Side-chain replacements in a minibinder against an excisionase-family protein

The target is a DNA binding domain-containing protein of the excisionase family from Bacteroidota, or possibly one domain of it. Its sequence is: MSSNIRIERVCQYCGTKFIAKTIVTRYCSHSCNRKAYKLEQRNKKIDYIRYAVRNIEELKYQSIGPPIYLTVKETSAILKCSTKMVYFLITTSRLKAINLSVRKTRINVLDLALIY

The site spans several helices and neighboring loops, from the middle of the target chain to its C-terminus. The binder is a helical, 78-residue minibinder that starts as: DLRRVIFALGLQIAVLRRRGESRRRIRAAERRLLRYVRRNIPAEEFRGVRRAARAILGTRDPDEQLEAIRRMREEFAQ

The predicted pose of the binder on its target:
């Protein structure tokens, strides 16, 4: 049996207009209510991850000290691969590197630690 | 995450030793690893990380240091 109160509202999840049976109803269905709850939990997790990533970046610089750059030869020795493989990793963007001049490629130890 | 910072600190020690850098510079890098482990890794939760840090700091051979870092990586990767 319908209530004596019928209020047009906009669902806070899907945006669909609906007729609410109470003044506190925020969603057009139980499905949208559940989806809104899951979205809120996901957003809280995303906010926590953003905070954690920022703090890890700060700790990285404070804890590691001055940057150390490796030659391609040193990098290949650490990875136990050929220098051709190191250039392949750089060319495919799997390993960040900088060029100081023609044929002077350098790899930051921090970037190597990401893939080591 | 904490493992990557320890990987980076361990790699710095091994690279400095492989290059033959001064004892002063090498000791500074070793102190950074020790300080980080003491401040950030509770003994109960991260026994493998403490073991790896002790192994890195307990040898002067950069190849043994790299092996300790690899062993730590394997333990956390399962």
């Amino acid at each position: 049996m319908s209530s004596n109160i019928r209020i047009e509202r906009v669902c806070q999840y899907c945006g669909t207009k609906f007729i609410a049976k109470t003044i506190v109803t925020r969603y057009c269905s139980h499905s949208c209510n559940r989806k809104a709850y899951k979205l809120e939990q996901r957003n809280k997790k995303i906010d926590y991850i953003r905070y954690a990533v920022r703090n890890i970046e700060e700790l990285k610089y404070q804890s590691i000290g001055p940057p150390i750059y490796l030659t391609v030869k040193e990098t290949s020795a650490i990875l136990k691969c050929s220098t051709k493989m190191v250039y392949f990793l750089i060319t495919t963007s799997r390993l960040k590197a900088i060029n100081l001049s023609v044929r002077k490629t350098r790899i930051n130890v921090l970037d190597l630690a990401l893939i080591y | 995450d904490l493992r990557r910072v320890i990987f980076a600190l361990g790699l710095q020690i091994a690279v400095l030793r492989r290059r033959g850098e001064s004892r002063r510079r090498i000791r500074a890098a070793e102190r950074r690893l020790l300080r980080y482990v003491r401040r950030n890794i509770p003994a109960e939760e991260f026994r493998g990380v403490r073991r790896a840090a002790r192994a890195i700091l307990g040898t002067r051979d950069p190849d043994e240091q790299l092996e300790a870092i690899r062993r730590m990586r394997e333990e956390f990767a399962q």

All structures and effects on binding here are computed predictions, presumably reasonable guesses but not measurements. Each step modifies the incumbent, the best design so far, and replacements carry forward only when they produce a new incumbent. The starting design has no reliable placement on the target, so its contacts are unknown.

Step 1 changes phenylalanine 76 to arginine in binder helix 4. In this binder, the replacement is predicted to make little difference to binding, and it is not kept. Trading an aromatic ring for a charge leaves the placement unresolved.

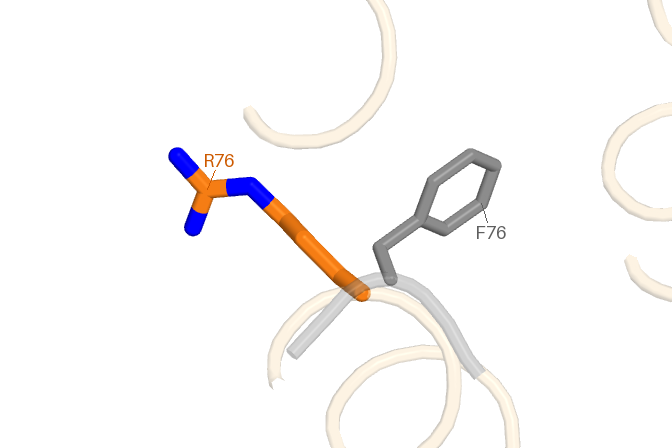
Phenylalanine 76 to arginine, old binder overlaid on the new pose, with the old side chain gray and the new orange; target residues, otherwise blue, are too distant to appear. Dashes in these pictures mark polar contacts in a single prediction; the discussion ignores those that don't recur across predictions.

Step 2 changes leucine 11 to glutamine in helix 1. For this binder, the replacement hinders predicted binding. Position 11 may prefer a nonpolar side chain, though there is no dependable pose to show why.

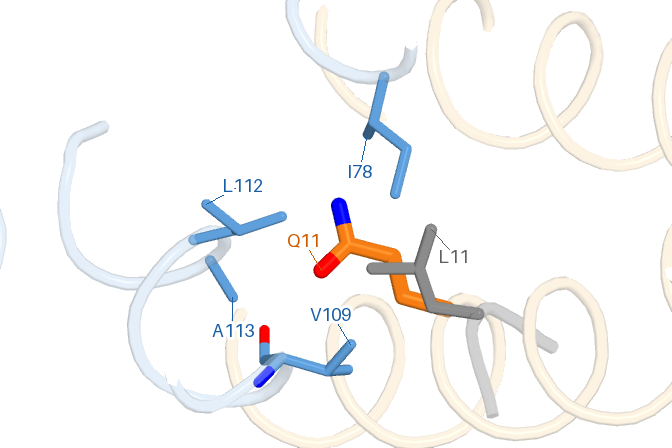
Leucine 11 to glutamine, with target Ile78, Val109, Leu112 and Ala113.

Step 3 changes arginine 4 to glutamine and leucine 11 to arginine, both in helix 1. The pair is expected to lower affinity for the target. The placement stays uncertain, and the two effects cannot be separated.

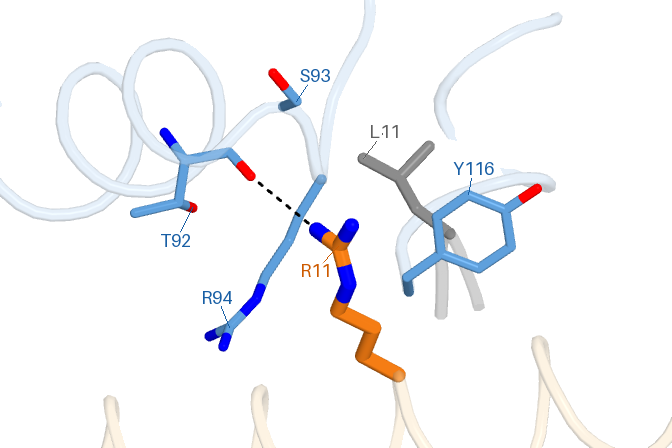
Leucine 11 to arginine, overlaid on the new pose, with target Thr92, Ser93, Arg94 and Tyr116.

Step 4 changes valine 15 to alanine in helix 1 and arginine 73 to asparagine in helix 4. In this binder, the pair reduces modelled binding. Both side chains shrink, but no trustworthy contacts explain the result.

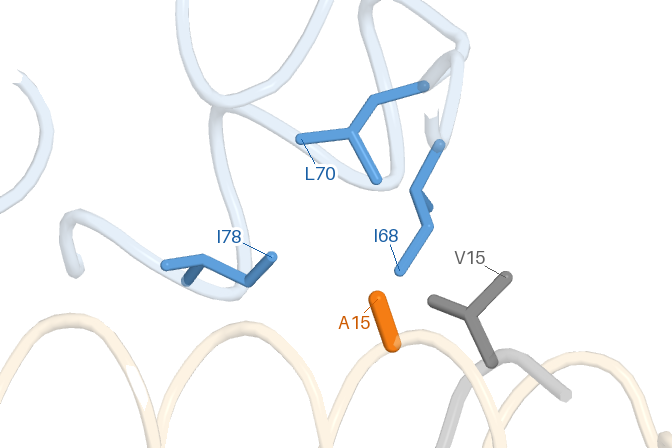
Valine 15 to alanine, with target Ile68, Leu70 and Ile78.

Step 5 changes arginine 32 to glycine in helix 2. For this binder, the replacement is predicted to be roughly binding-neutral. The pose is still unsettled, and the starting design remains the incumbent.

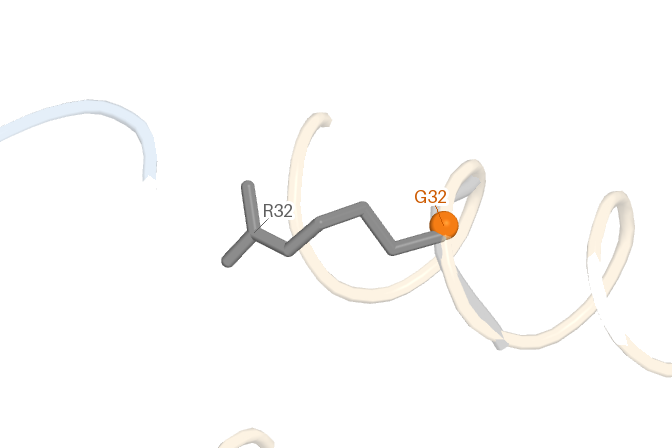
Arginine 32 to glycine, overlaid on the new pose, with no target residue near enough to draw.

Step 6 changes aspartate 1 to methionine at the binder's N-terminus. This is expected to raise affinity for the target, and the design becomes the incumbent. A credible pose emerges, with Met1 against target Tyr48 and Tyr51. A flexible nonpolar chain probably suits these rings better than a carboxylate.

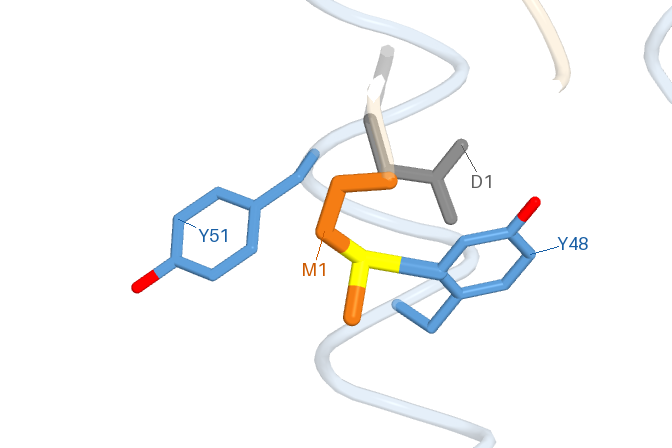
Aspartate 1 to methionine, overlaid on the new pose, with target Tyr48 and Tyr51.

Step 7 changes arginine 4 to isoleucine. Arg4 hydrogen-bonds to target Tyr48 and the backbone of Ala113 and Leu114, and rests on Ala52 and Leu114. In this binder, the replacement boosts predicted binding and is kept. Ile4 nestles among target Ala52, Ile56, Ala113 and Leu114, a nonpolar patch that plausibly favors hydrocarbon over charge. Binder Leu11 gains contact with target Ala113, and binder Leu66 with target Tyr116. Binder Arg73 moves its hydrogen bond along the target backbone from Ile115 to Ala113.

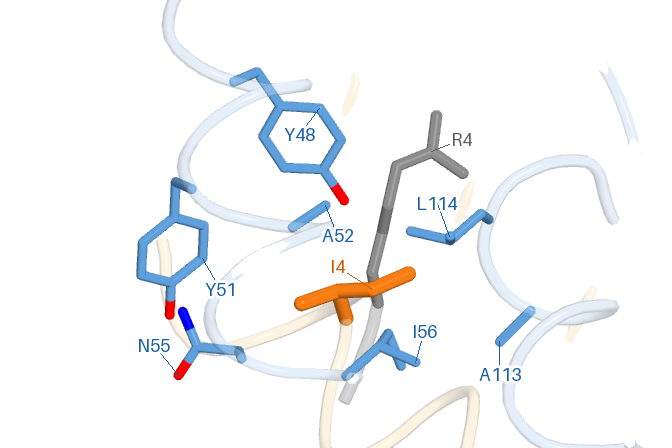
Arginine 4 to isoleucine, with target Tyr48, Ala52, Ile56, Ala113 and Leu114.

Step 8 changes leucine 2 to tryptophan in helix 1. The Leu2 backbone hydrogen-bonds to target Tyr51. For this binder, the replacement is computed to be about binding-neutral and is not kept. Trp2 makes the same bond, which presumably depends little on the side chain.

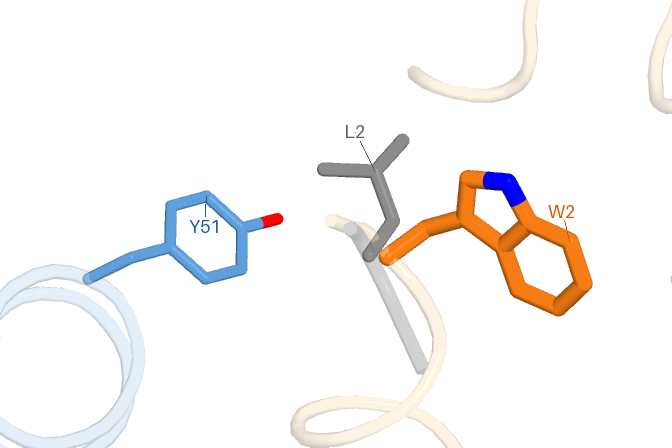
Leucine 2 to tryptophan, with target Tyr51.

Step 9 changes isoleucine 13 to valine in helix 1 and isoleucine 69 to methionine in helix 4. Ile13 has no lasting target contact, while Ile69 lies against target Tyr116. The pair is expected to raise affinity, and both carry forward. Val13 also lacks a lasting contact and Met69 only grazes Tyr116, so the contacts do not explain the gain.

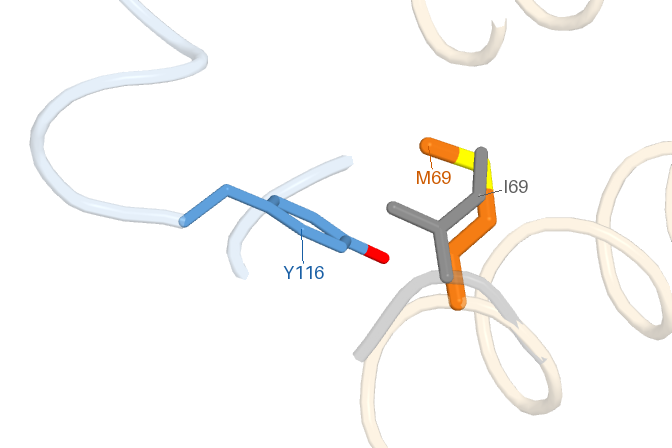
Isoleucine 69 to methionine, with target Tyr116.

Step 10 changes methionine 1 to serine and, in helix 1, arginine 18 to leucine. Met1 leans on target Tyr51, and Arg18 brushes target Ala77. In this binder, the pair sharply reduces predicted binding. Ser1 holds no contact, and Leu18 just reaches target Ile78. Binder Gln12 loses target Val109 and Leu110, and binder Val15 also loses Val109, although binder Arg32 and Met69 settle against target Gly65 and Tyr116, respectively. Losing the methionine's packing is a plausible cause, but it is not isolated here.

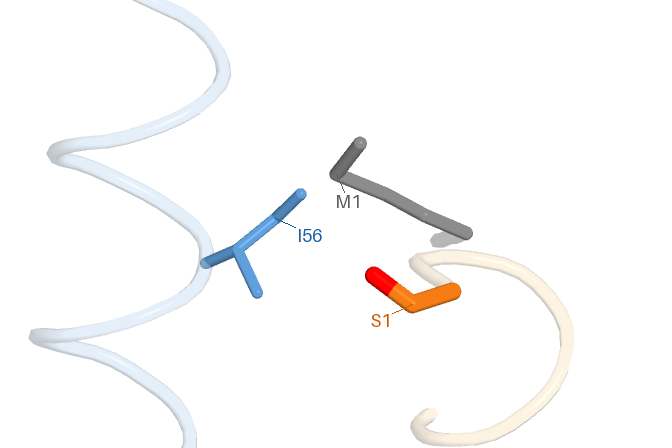
Methionine 1 to serine, overlaid on the new pose, with target Ile56.

Step 11 changes methionine 1 to tryptophan and, in helix 4, leucine 66 to phenylalanine. Met1 touches target Tyr51, while Leu66 contacts target Ile78 and Tyr116 and makes a backbone hydrogen bond to the latter. For this binder, the pair greatly hinders modelled binding. The placement becomes unreliable, perhaps because one or both rings are too bulky.

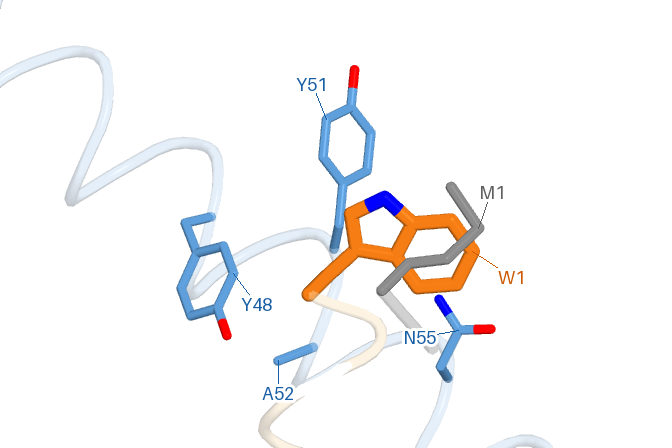
Methionine 1 to tryptophan, with target Tyr48, Tyr51, Ala52 and Asn55.

Step 12 changes methionine 69 to histidine and arginine 73 to valine. Met69 skims target Tyr116, and Arg73 hydrogen-bonds to the target backbone at Ala113 and Leu114. The pair is expected to lower affinity substantially. Neither new residue keeps a stable contact, binder Leu11 loses target Ala113, and binder Leu66 loses target Tyr116. Valine cannot supply arginine's hydrogen bonds, which may loosen helix 4, though histidine could also contribute.

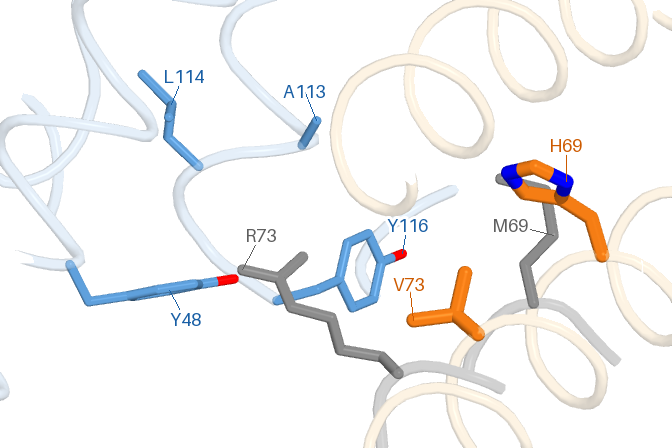
Methionine 69 to histidine and arginine 73 to valine, with target Tyr48, Ala113, Leu114 and Tyr116.

Step 13 changes alanine 8 to phenylalanine in helix 1 and leucine 66 to tryptophan. Ala8 lightly touches target Ile56, Leu59, Leu110 and Ala113, and Leu66 engages target Ile78 and Tyr116. In this binder, the pair strongly reduces predicted binding. No dependable pose remains, and crowding at either position is a possible reason.

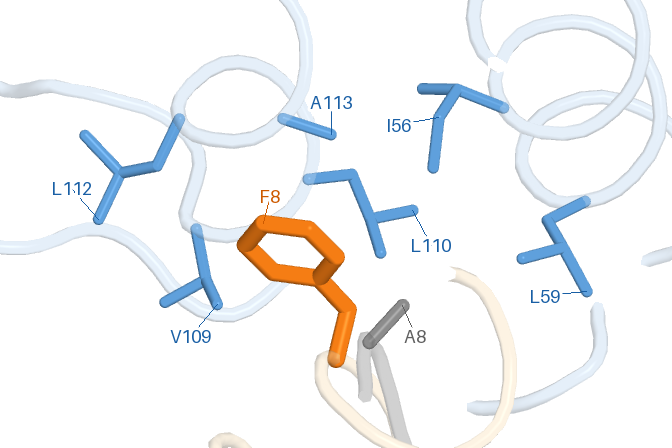
Alanine 8 to phenylalanine, with target Ile56, Leu59, Val109, Leu110, Leu112 and Ala113.

Step 14 changes leucine 11 to valine. Leu11 sits against target Leu112, Ala113 and Tyr116. For this binder, the replacement severely hinders computed binding. Val11 makes only glancing contact with target Val109 and Leu112, and binder Leu66 and Arg70 lose target Tyr116. Being nonpolar is apparently not enough here, and leucine's reach and shape seem to matter too.

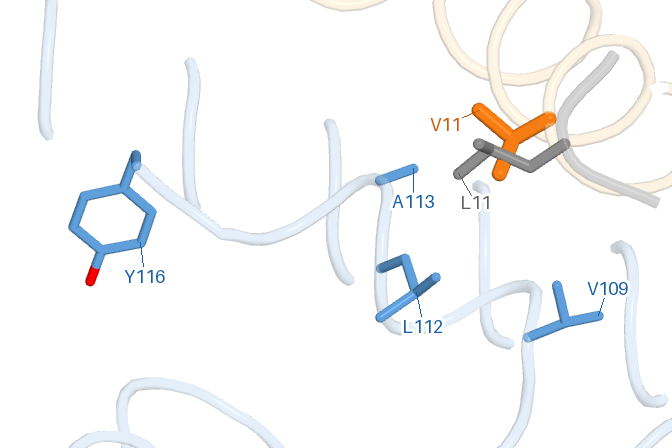
Leucine 11 to valine, with target Val109, Leu112, Ala113 and Tyr116.

Step 15 changes leucine 11 to isoleucine and valine 15 to tyrosine. Leu11 contacts target Leu112, Ala113 and Tyr116, and Val15 rests on target Leu70 and Val109. The pair is expected to lower affinity greatly. The pose becomes uncertain, possibly through isoleucine's different branching, tyrosine's bulk or both.

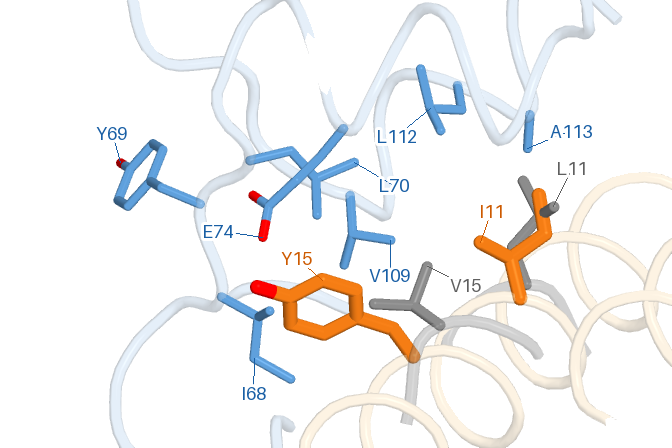
Leucine 11 to isoleucine and valine 15 to tyrosine, with target Ile68, Leu70, Glu74, Val109, Leu112 and Ala113.

Step 16 changes glycine 10 to alanine in helix 1. Gly10 has no persistent target contact. In this binder, the replacement boosts predicted binding and is kept. Ala10 has none either, but the pose shifts. Binder Arg3 gains a hydrogen bond to the target Tyr116 backbone, and binder Leu9 and Val15 meet target Ile64 and Ile68, respectively. Binder Ile4 leaves target Ala52 and Ile56, and binder Val5 leaves target Leu59. Alanine favors helices more than glycine does, so the benefit may come from a steadier helix 1.

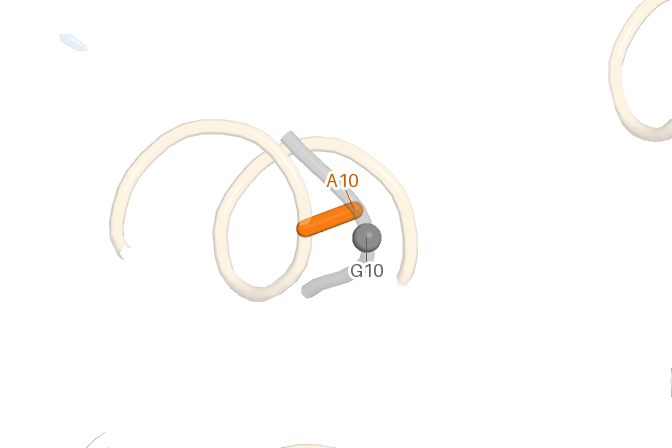
Glycine 10 to alanine, with no target residue near enough to draw.

Step 17 changes alanine 8 to leucine and arginine 18 to alanine. Ala8 now grazes target Val109, Leu110 and Ala113, and Arg18 brushes target Ala77 and Ile78. For this binder, the pair helps modelled binding, and both are kept. Leu8 fits against target Ile64, Val109 and Leu110, while Ala18 holds no contact. Binder Val15 loses target Ile68, and binder Arg32 loses a hydrogen bond to the target Ile64 backbone. Leucine plausibly fills nonpolar space that alanine leaves open, but neither replacement is tested alone.

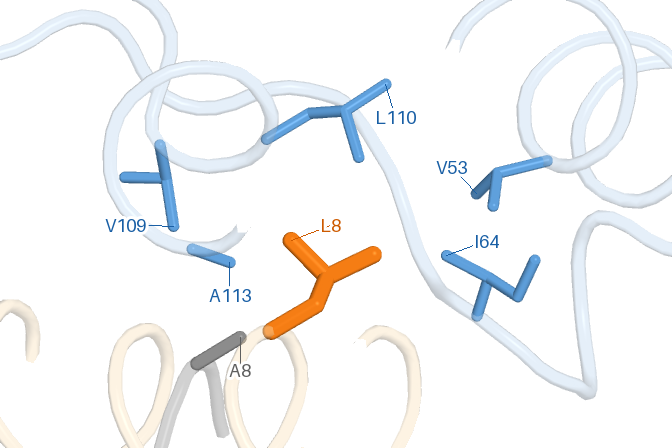
Alanine 8 to leucine, with target Val53, Ile64, Val109, Leu110 and Ala113.

The step 17 design is the best overall, with a confidently modelled interface and far better predicted binding than the start. It carries Met1, Ile4, Leu8, Ala10, Val13, Ala18 and Met69, and reads: MLRIVIFLLALQVAVLRARGESRRRIRAAERRLLRYVRRNIPAEEFRGVRRAARAILGTRDPDEQLEAMRRMREEFAQ

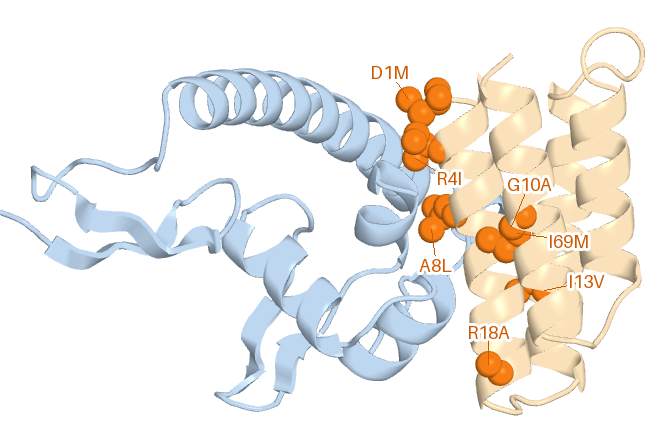
The whole final complex, with the target pale blue, the binder pale orange and side chains that differ from the start as orange spheres.

Against this target, the predictions favor a helix 1 face of medium-sized nonpolar side chains. Just ahead of that helix, Met1 covers target Ala52 and Val53. Ile4 meets target Leu114, Leu8 meets target Ile64, Val109 and Leu110, and Val15 meets target Leu70. The clearest preference is for leucine at position 11, against target Ile78, Val109, Leu112 and Ala113. Away from the contact surface, alanine is favored over glycine at position 10.

Polar side chains complete the modelled interface, though these positions are not varied. Binder Arg3, Gln12 and Arg19 hydrogen-bond to the target backbone, and Arg19 forms a salt bridge with target Glu74. On helix 4, the predictions favor keeping Leu66 against target Ile78 and Lys80, and the long side chains of Met69 and Arg73 against target Tyr116.

The predictions disfavor a polar or shorter side chain at binder position 11, aspartate at 1 and arginine at 4. On the weaker evidence of paired replacements, they also argue against aromatic rings at 1, 8, 15 and 66, and against shortening Met1 or Arg73.